The starting design was a 118-residue nanobody, modelled against the β-strands of a DUF1292 domain-containing protein from Paenibacillaceae, with its CDR3 reaching across to a helical region beside them.

Target sequence: MILLVEILEASMVYSKEDGHVGKVAFAVENHKQPYEIMLFSKKGKEWSYSLNFLNEPGGEEDIEAVEELLEDDDIYDQLIEAAKSKLQKEA

Starting nanobody: EVQLVESGGGLVQPGGSLTLSCAASGSIDDFMFPAWYRQAPGKKRELVAGIVSESFKDYADSVKGRFTISRDNAKNSVYLQMNSLRAEDTAVYYCAVLPEDDRSLHHWGQGTLVTVSS

Structure prediction before any mutation:
């Protein structure tokens, strides 16, 4: 369990057209504002992300710091797995 | 590798409309999240809108109901329709794309200026 981030909400949707599209709202230790990461993967194996502030915009240096944290595979995978655990499959 | 060219910016009165266009030199089908960002003078760059498909779009709260993002994969283009423009929408608008299977690298355009003023 990684303690640097706290998952606030998570979701993921799959469709043949869009692939996997995930959203995770999370807090980062010692940061004033929460974040939202969008996660994308066609087949669920390789992932790309778009990182934004969850609510009000903050400093660019805060986004850059979180992007550096996401280079740690343990942190990155924690966010991905949080979203995947909420996956709602279409019948 | 991919190059993005924004166009459609200009001077407009409050309440007016503009359409921004972004032309890509490669296929935007290969990118998961074409998006528009903006940066006002003295402020941080912020996400305005992003699109996965016509059924999956994301907007900043400040532009919901006023702006619409769309993509045309046949023309390798992404569009931002901006309505009910306000002075606070004044910014340089940047097109960006996010490649599949690479963790975090956005490709950015050079920007197009939108000025909303009387």
């Amino acid at each position: 369990m990684i303690l640097l981030v706290e998952i606030l909400e998570a979701s993921m949707v799959y469709s043949k057209e869009d692939g996997h599209v995930g959203k995770v709202a999370f807090a980062v230790e010692n940061h004033k504002q929460p974040y939202e990461i969008m996660l994308f993967s066609k087949k669920g194996k390789e992932w790309s992300y778009s990182l934004n502030f969850l609510n009000e915009p903050g400093g660019e240096e805060d986004i850059e710091a979180v992007e550096e944290l996401l280079e740690d595979d343990d942190i990155y995978d924690q966010l991905i797995e949080a979203a995947k655990s909420k996956l709602q499959k279409e019948a | 590798e991919v190059q993005l060219v924004e166009s459609g910016g200009g001077l407009v009165q409050p309440g007016g409309s503009l359409t921004l266009s972004c032309a890509a030199s490669g296929s935007i089908d290969d990118f998961m999240f074409p998006a528009w960002y903006r940066q006002a003078p003295g402020k941080k760059r912020e996400l305005v809108a992003g699109i996965v498909s016509e059924s999956f779009k994301d907007y900043a709260d400040s532009v919901k109901g006023r702006f619409t993002i769309s993509r045309d994969n046949a023309k390798n283009s992404v569009y931002l329709q901006m309505n009910s423009l306000r002075a606070e929408d004044t910014a340089v608008y940047y097109c960006a794309v996010l490649p599949e299977d690479d963790r975090s690298l956005h490709h950015w355009g050079q920007g197009t200026l939108v000025t909303v003023s009387s």

In CDR1, M32 lay against target F40 and K42, while F33 covered target M38, F40 and S50. CDR2 extended this largely hydrophobic patch through V52 and F56, and its S53 hydrogen-bonded to target D18. CDR3 ran along target S48 and Y49, with L98 resting on target F40 and R103 forming a salt bridge to target D73.

All structures and binding effects here came from a prediction model, so they are presumably sensible estimates, but none was measured. Each design was built from and compared with the best so far, called the reference. Substitutions always refer to the nanobody.

The first design, F33→I/L98→I/R103→V, was expected to reduce affinity. It could not be placed reliably on the target, so its new contacts were unknown. The β-branched replacements removed the ring over target M38 and F40, reshaped a neighbouring hydrophobic contact, and took away the charge that had met target D73. Any of these could have contributed.

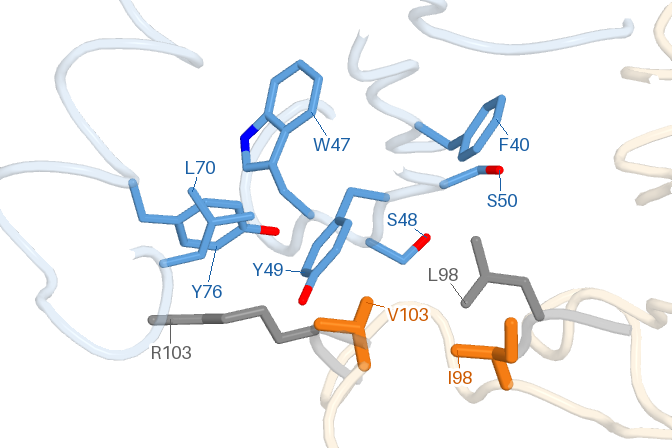
R103→V and L98→I near target F40, Y49, L70 and Y76, with old side chains in gray, new ones in orange and target residues in blue. The close-ups each come from a single predicted structure, whose polar contacts are dashed; some don't hold up in repeat predictions, and the text doesn't count them.

M32→V/F33→Y/E100→P brought a predicted gain and became the reference. V32 kept target F40 but let go of target K42, Y33 covered the same patch as the phenylalanine, and P100 only grazed target S48 where the glutamate had leaned on target K42. Framework Y37 also gained a hydrogen bond to target N52. Proline may have stiffened CDR3 while tyrosine preserved the aromatic contact, but the three effects could not be separated.

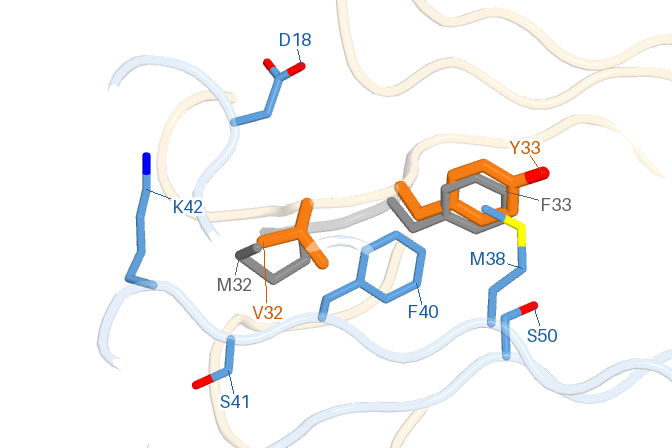
F33→Y and M32→V beside target M38, F40, K42 and S50.

With Y33→E, predicted affinity fell. The tyrosine had spanned target M38, F40 and S50, whereas glutamate reached only F40. A carboxylate is costly to bury against methionine and phenylalanine, and it probably made a poor substitute for a broad ring.

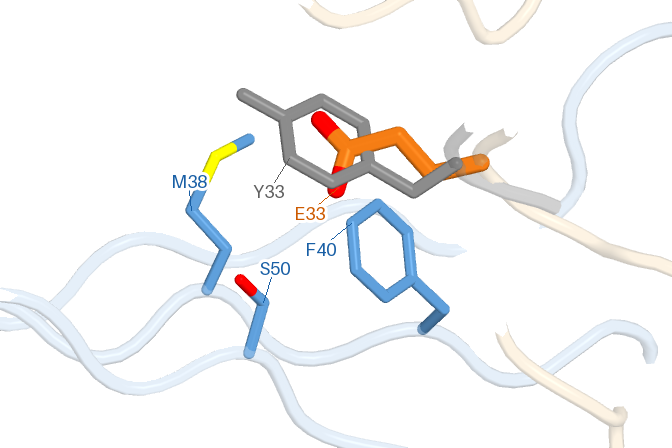
Y33→E with target M38, F40 and S50.

Predicted binding was stronger with F56→Y, which was carried forward. The ring kept its contacts with target V21, K23 and M38 and added target V13, while nearby binder V52 settled against target V21 and F40. Tyrosine seemed to cover more of these strands while offering a polar tip that could tolerate water.

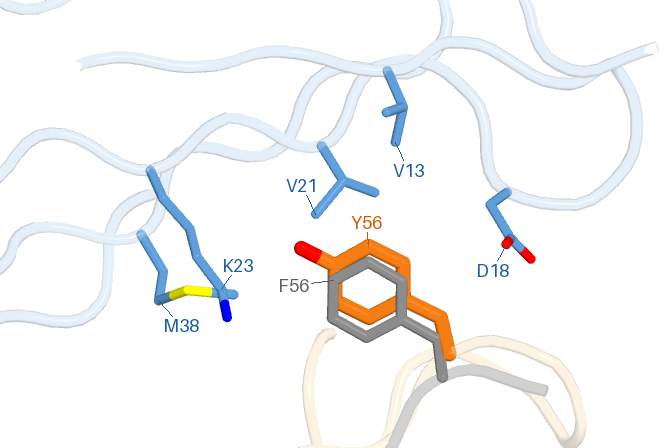
F56→Y among target V13, V21, K23 and M38.

S104→G was expected to enhance affinity, and it joined the reference. The serine had only brushed target Y49, and glycine made no lasting contact itself, but binder D102 gained a main-chain hydrogen bond with target W47. The benefit was plausibly indirect, since glycine allows backbone angles that could have helped CDR3 lie along the target.

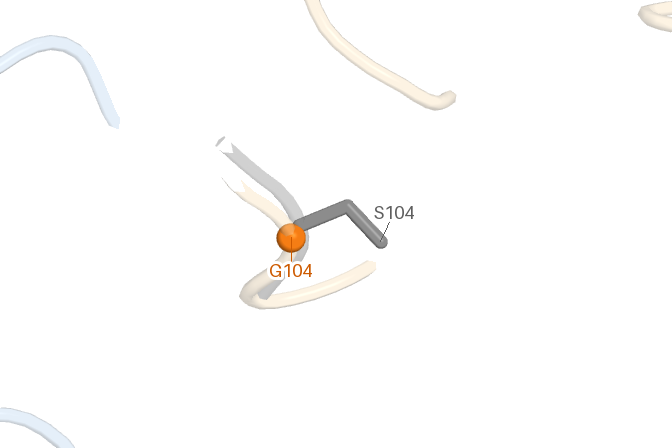
S104→G, with no target residue near enough to be drawn.

D102→G produced a large predicted loss. Glycine retained the backbone hydrogen bond to target S48 but not the one with target W47, which paired with binder R103 instead. On the helical side, R103 lost its bond to the backbone of target E71, and binder L105 left target E67. The aspartate may have helped maintain the loop's shape, even though its bonds to the target ran through the backbone.

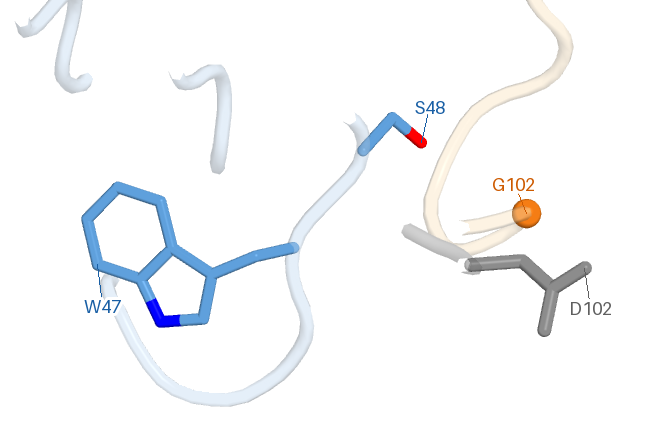
D102→G next to target W47 and S48.

One position earlier, D101→G weakened predicted binding. The aspartate had rested against target E46. Glycine gave that up and added main-chain pairing with target S48, while binder D102 lost its bonds to target W47 and S48. In this setting, the extra flexibility appeared to rearrange the loop's hydrogen bonds unfavorably.

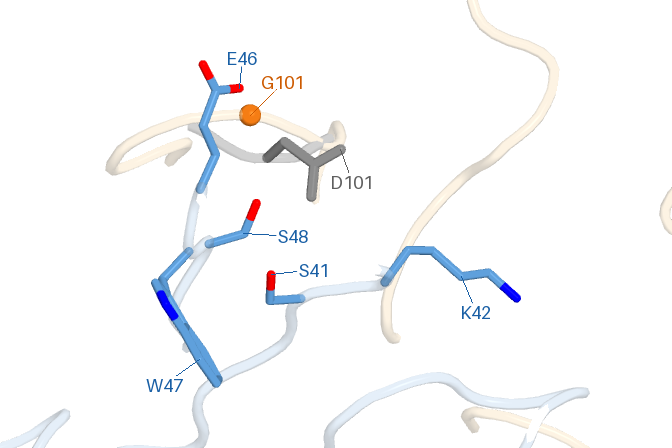
D101→G near target K42, E46, W47 and S48.

Predicted affinity fell sharply with P99→E. Both residues made a backbone hydrogen bond to target S48, so the local contact did not explain the result. Farther away, framework Y37, K44 and R45 lost interactions with target N52, P57 and E60, respectively. Proline's rigidity may have helped set how the whole nanobody sat.

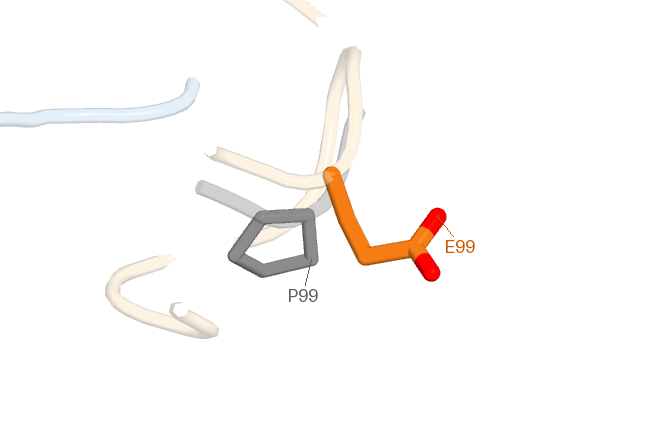
P99→E, with no target residue within drawing distance.

L105→I came with a predicted loss. Leucine had touched target E67 in a helix, but isoleucine found no consistent partner, and binder D102 lost its pairing with target W47. Moving the branch closer to the backbone probably cost reach in this loop arrangement.

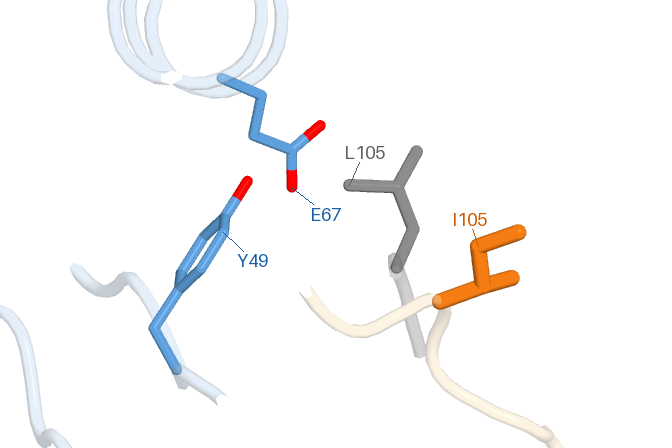
L105→I beside target Y49 and E67.

Y33→M/L98→W/D102→Y/R103→W was expected to reduce affinity greatly, and no dependable bound arrangement emerged. The original residues had covered target M38, F40 and Y49, bonded to target W47 and S48, and paired with the charge of target D73. Crowding from three bulky aromatics in CDR3 was one possible cause, as were the missing salt bridge and the missing ring at position 33.

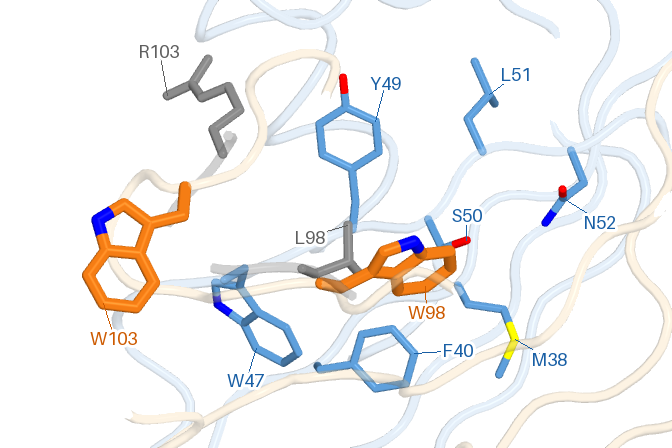
R103→W and L98→W laid onto the reference's pose, near target M38, F40, W47 and Y49.

For S53→H, predicted binding was much weaker. Histidine stayed against target E17 but lost the serine's hydrogen bond to target D18. Binder S55 picked up a bond to that aspartate, evidently without compensating, which suggested that it mattered for position 53 itself to hold this edge of the site.

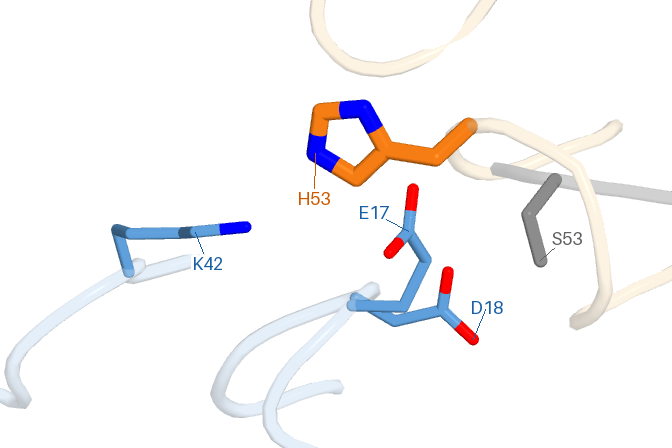
S53→H with target E17, D18 and K42.

The combination V32→I/Y33→F/D101→G/D102→E gave a large predicted loss. The CDR1 replacements kept the same partners around target F40. In CDR3, G101 lost contact with target E46 and its bond to target S48, and E102 no longer paired with target W47. The contacts pointed to a loosened CDR3, although no single substitution could be blamed for the size of the loss.

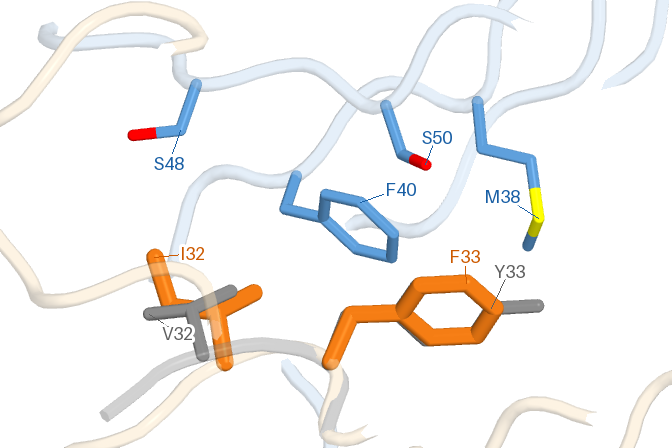
Y33→F and V32→I against target M38, F40, S48 and S50.

L105→N lowered predicted affinity. Like isoleucine before it, asparagine failed to keep the contact with target E67, and binder D102 again lost its pairing with target W47. New hydrogen bonds from binder D101 and R103 did not offset this. That a polar and a hydrophobic replacement behaved alike suggested that leucine's shape suited this version of the loop.

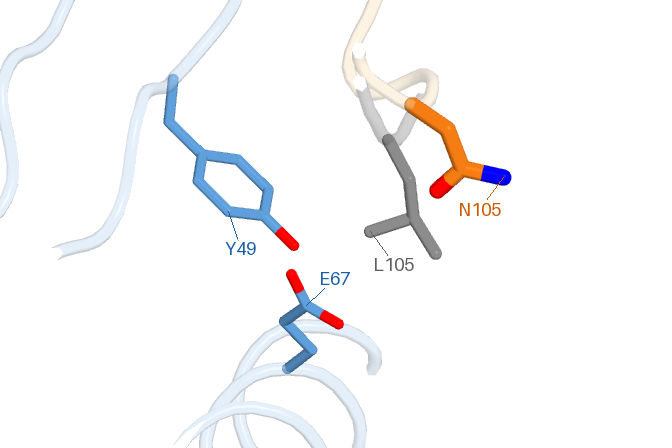
L105→N near target Y49 and E67.

With S53→R/Y56→A/D58→K/D101→T, predicted affinity dropped steeply. R53 formed a salt bridge with target D18, and position 58 exchanged its salt bridge with target K23 for one with target E36. However, alanine abandoned the tyrosine's contacts with target V13 and V21, and T101 and its neighbour D102 lost their backbone bonds to the target. Matching charges apparently could not make up for lost packing and backbone bonding.

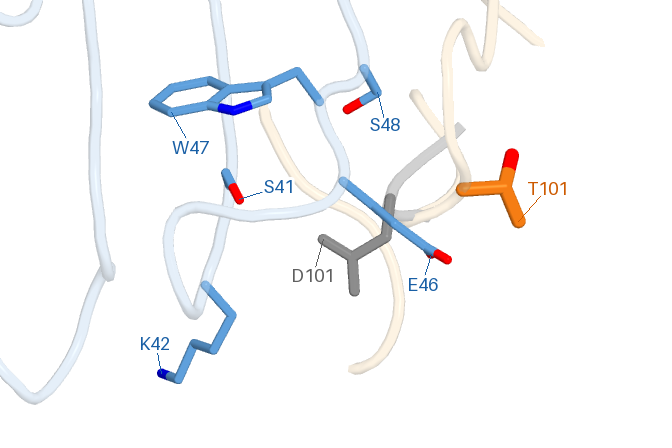
D101→T beside target K42, E46, W47 and S48.

V52→D/S55→D/P99→A/R103→L made predicted binding far weaker and left the nanobody's placement uncertain. V52 had lain against target D18, V21 and F40, and S55 had sat close to target E17 and D18, so the new aspartates may have been repelled. The design also gave up the proline at 99 and the arginine that met target D73, leaving several possible causes.

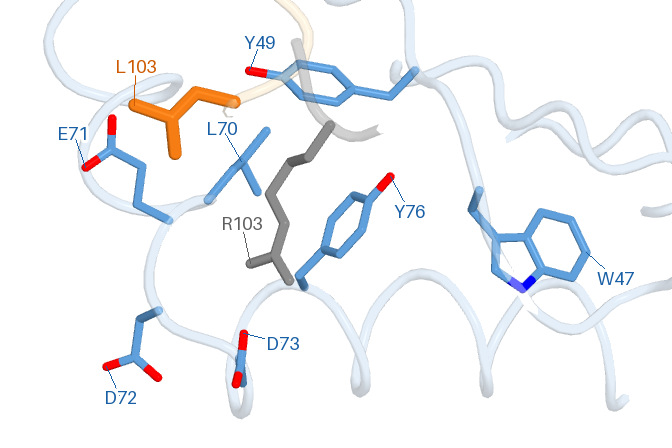
R103→L laid onto the reference's pose, among target Y49, L70, D73 and Y76.

P34→M/D58→N/D101→G/L105→I raised predicted affinity and became the new reference. Position 34 had no persistent target contact before or after. N58 stayed on target M38 without the salt bridge to target K23, G101 kept a backbone bond to target S48, and position 105 moved from target E67 to target S50. Binder D102 released target W47 and S48, and both it and G104 paired with the main chain of target Y49.

D101→G and L105→I had each caused a predicted loss alone, so their effects seemed to depend on their company, or else the other substitutions outweighed them. The realigned backbone pairing was a plausible source of the gain, but it could not be assigned to one substitution.

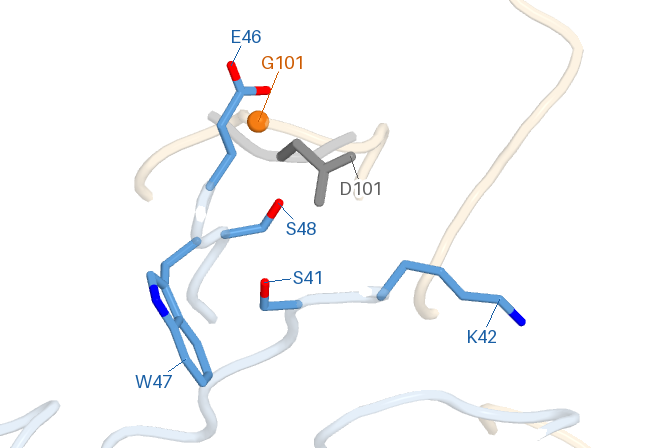
D101→G with target S41, K42, E46, W47 and S48.

Y33→R/S55→G/N58→D/G101→P led to a large predicted loss, and the nanobody shifted on the target. R33 kept target F40 and bonded to the backbone of target Y49, but left target M38 and S50. Position 58 moved from target M38 to S50, neither G55 nor P101 held a contact, and framework Y37 came away from target N52. As with glutamate earlier, a charge at position 33 probably suited the hydrophobic patch poorly, though the other substitutions may have shared the responsibility.

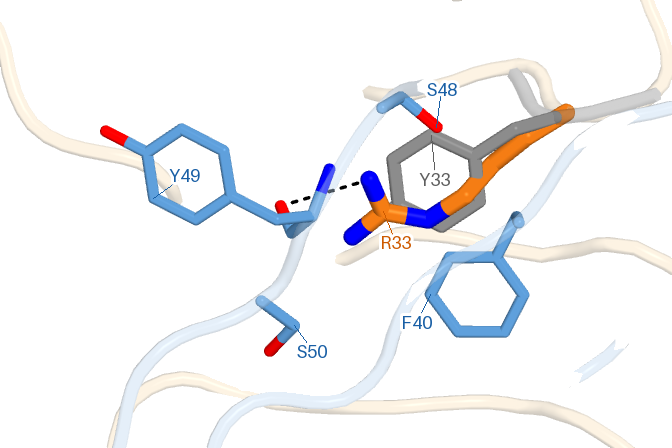
Y33→R near target F40, S48, Y49 and S50, with the old binder laid onto the new pose.

V52→H left predicted affinity about the same, and the reference was retained. Histidine preserved the valine's contacts with target D18 and F40 and added a hydrogen bond to the backbone of D18, while binder Y56 lost touch with target V13. These changes may have roughly cancelled.

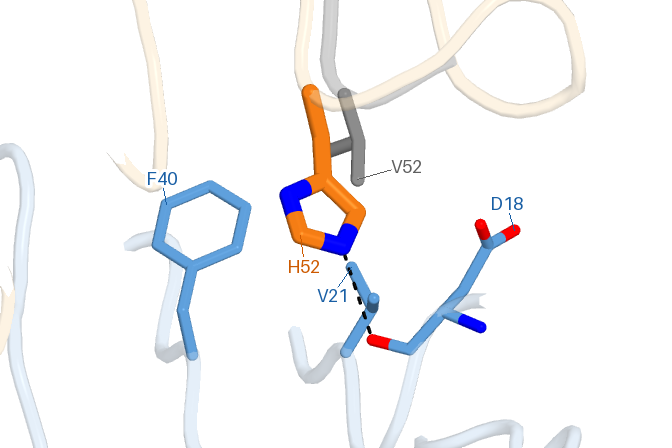
V52→H beside target D18, V21 and F40.

Predicted binding was essentially unchanged by S53→I, which was not kept. Isoleucine lacks the serine's hydroxyl, but it lay against target D18 and bonded to it through the backbone, and binder E54 and S55 added backbone bonds to the same residue. Unlike histidine in an earlier reference, it kept position 53 attached to that aspartate, which may explain why it was tolerated.

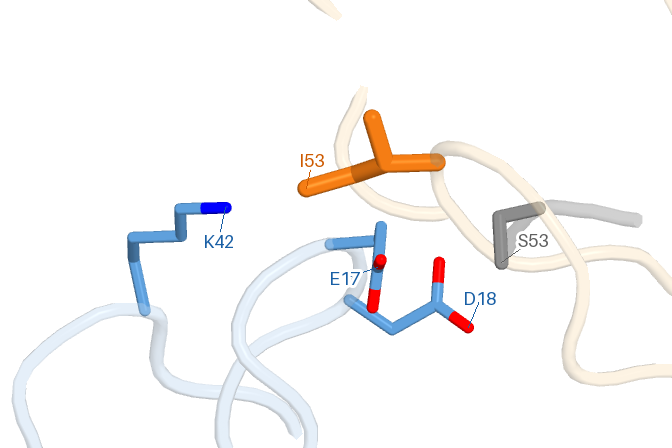
S53→I near target E17, D18 and K42, with the old binder laid onto the new pose.

The best design overall carried M32→V/F33→Y/P34→M/F56→Y/D58→N/E100→P/D101→G/S104→G/L105→I. Its interface was modelled with confidence, and its predicted binding was far stronger than that of the starting nanobody.

Final sequence: EVQLVESGGGLVQPGGSLTLSCAASGSIDDFVYMAWYRQAPGKKRELVAGIVSESYKNYADSVKGRFTISRDNAKNSVYLQMNSLRAEDTAVYYCAVLPPGDRGIHHWGQGTLVTVSS

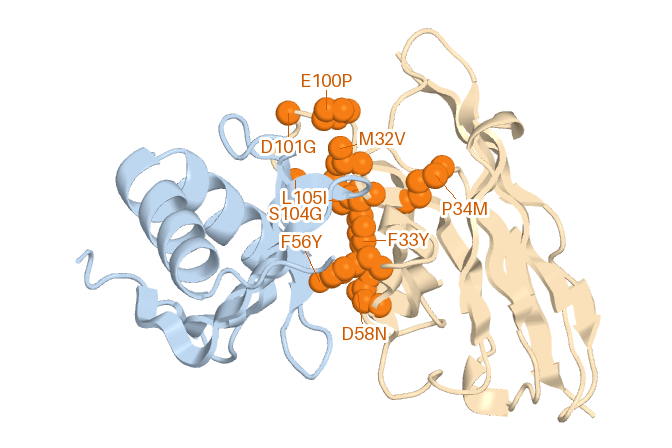
The whole final complex, with the target in pale blue, the binder in pale orange and side chains that differ from the start as orange spheres.

Taken together, the predictions favored a binder that covered the target's hydrophobic strand surface with aromatic rings: tyrosine at 33 over target M38, F40 and S50, and tyrosine at 56 over target V13, V21 and M38. Binder V32, V52 and L98 surrounded target F40, with histidine also tolerated at 52. At the edges, the favored designs kept a hydrogen bond from position 53 to target D18, an arginine at 103 against target Y49, Y76 and D73, and framework contacts from Y37, K44 and R45 to target N52 and P57 through E60. Every design lacking R103 lost its defined placement, although that residue was never changed alone.

In CDR3, the predictions favored a backbone able to bond along target S48 and Y49, with proline at 99, aspartate at 102 and glycine at 104. Glycine at 101 and isoleucine at 105 were favored only as part of a combination. The choices to avoid, by these predictions, were a charged residue at 33, histidine at 53, glutamate at 99, glycine at 102 and asparagine at 105, along with combinations that loaded CDR3 with bulky aromatics, placed acids beside target E17 and D18, or traded aromatic packing for salt bridges.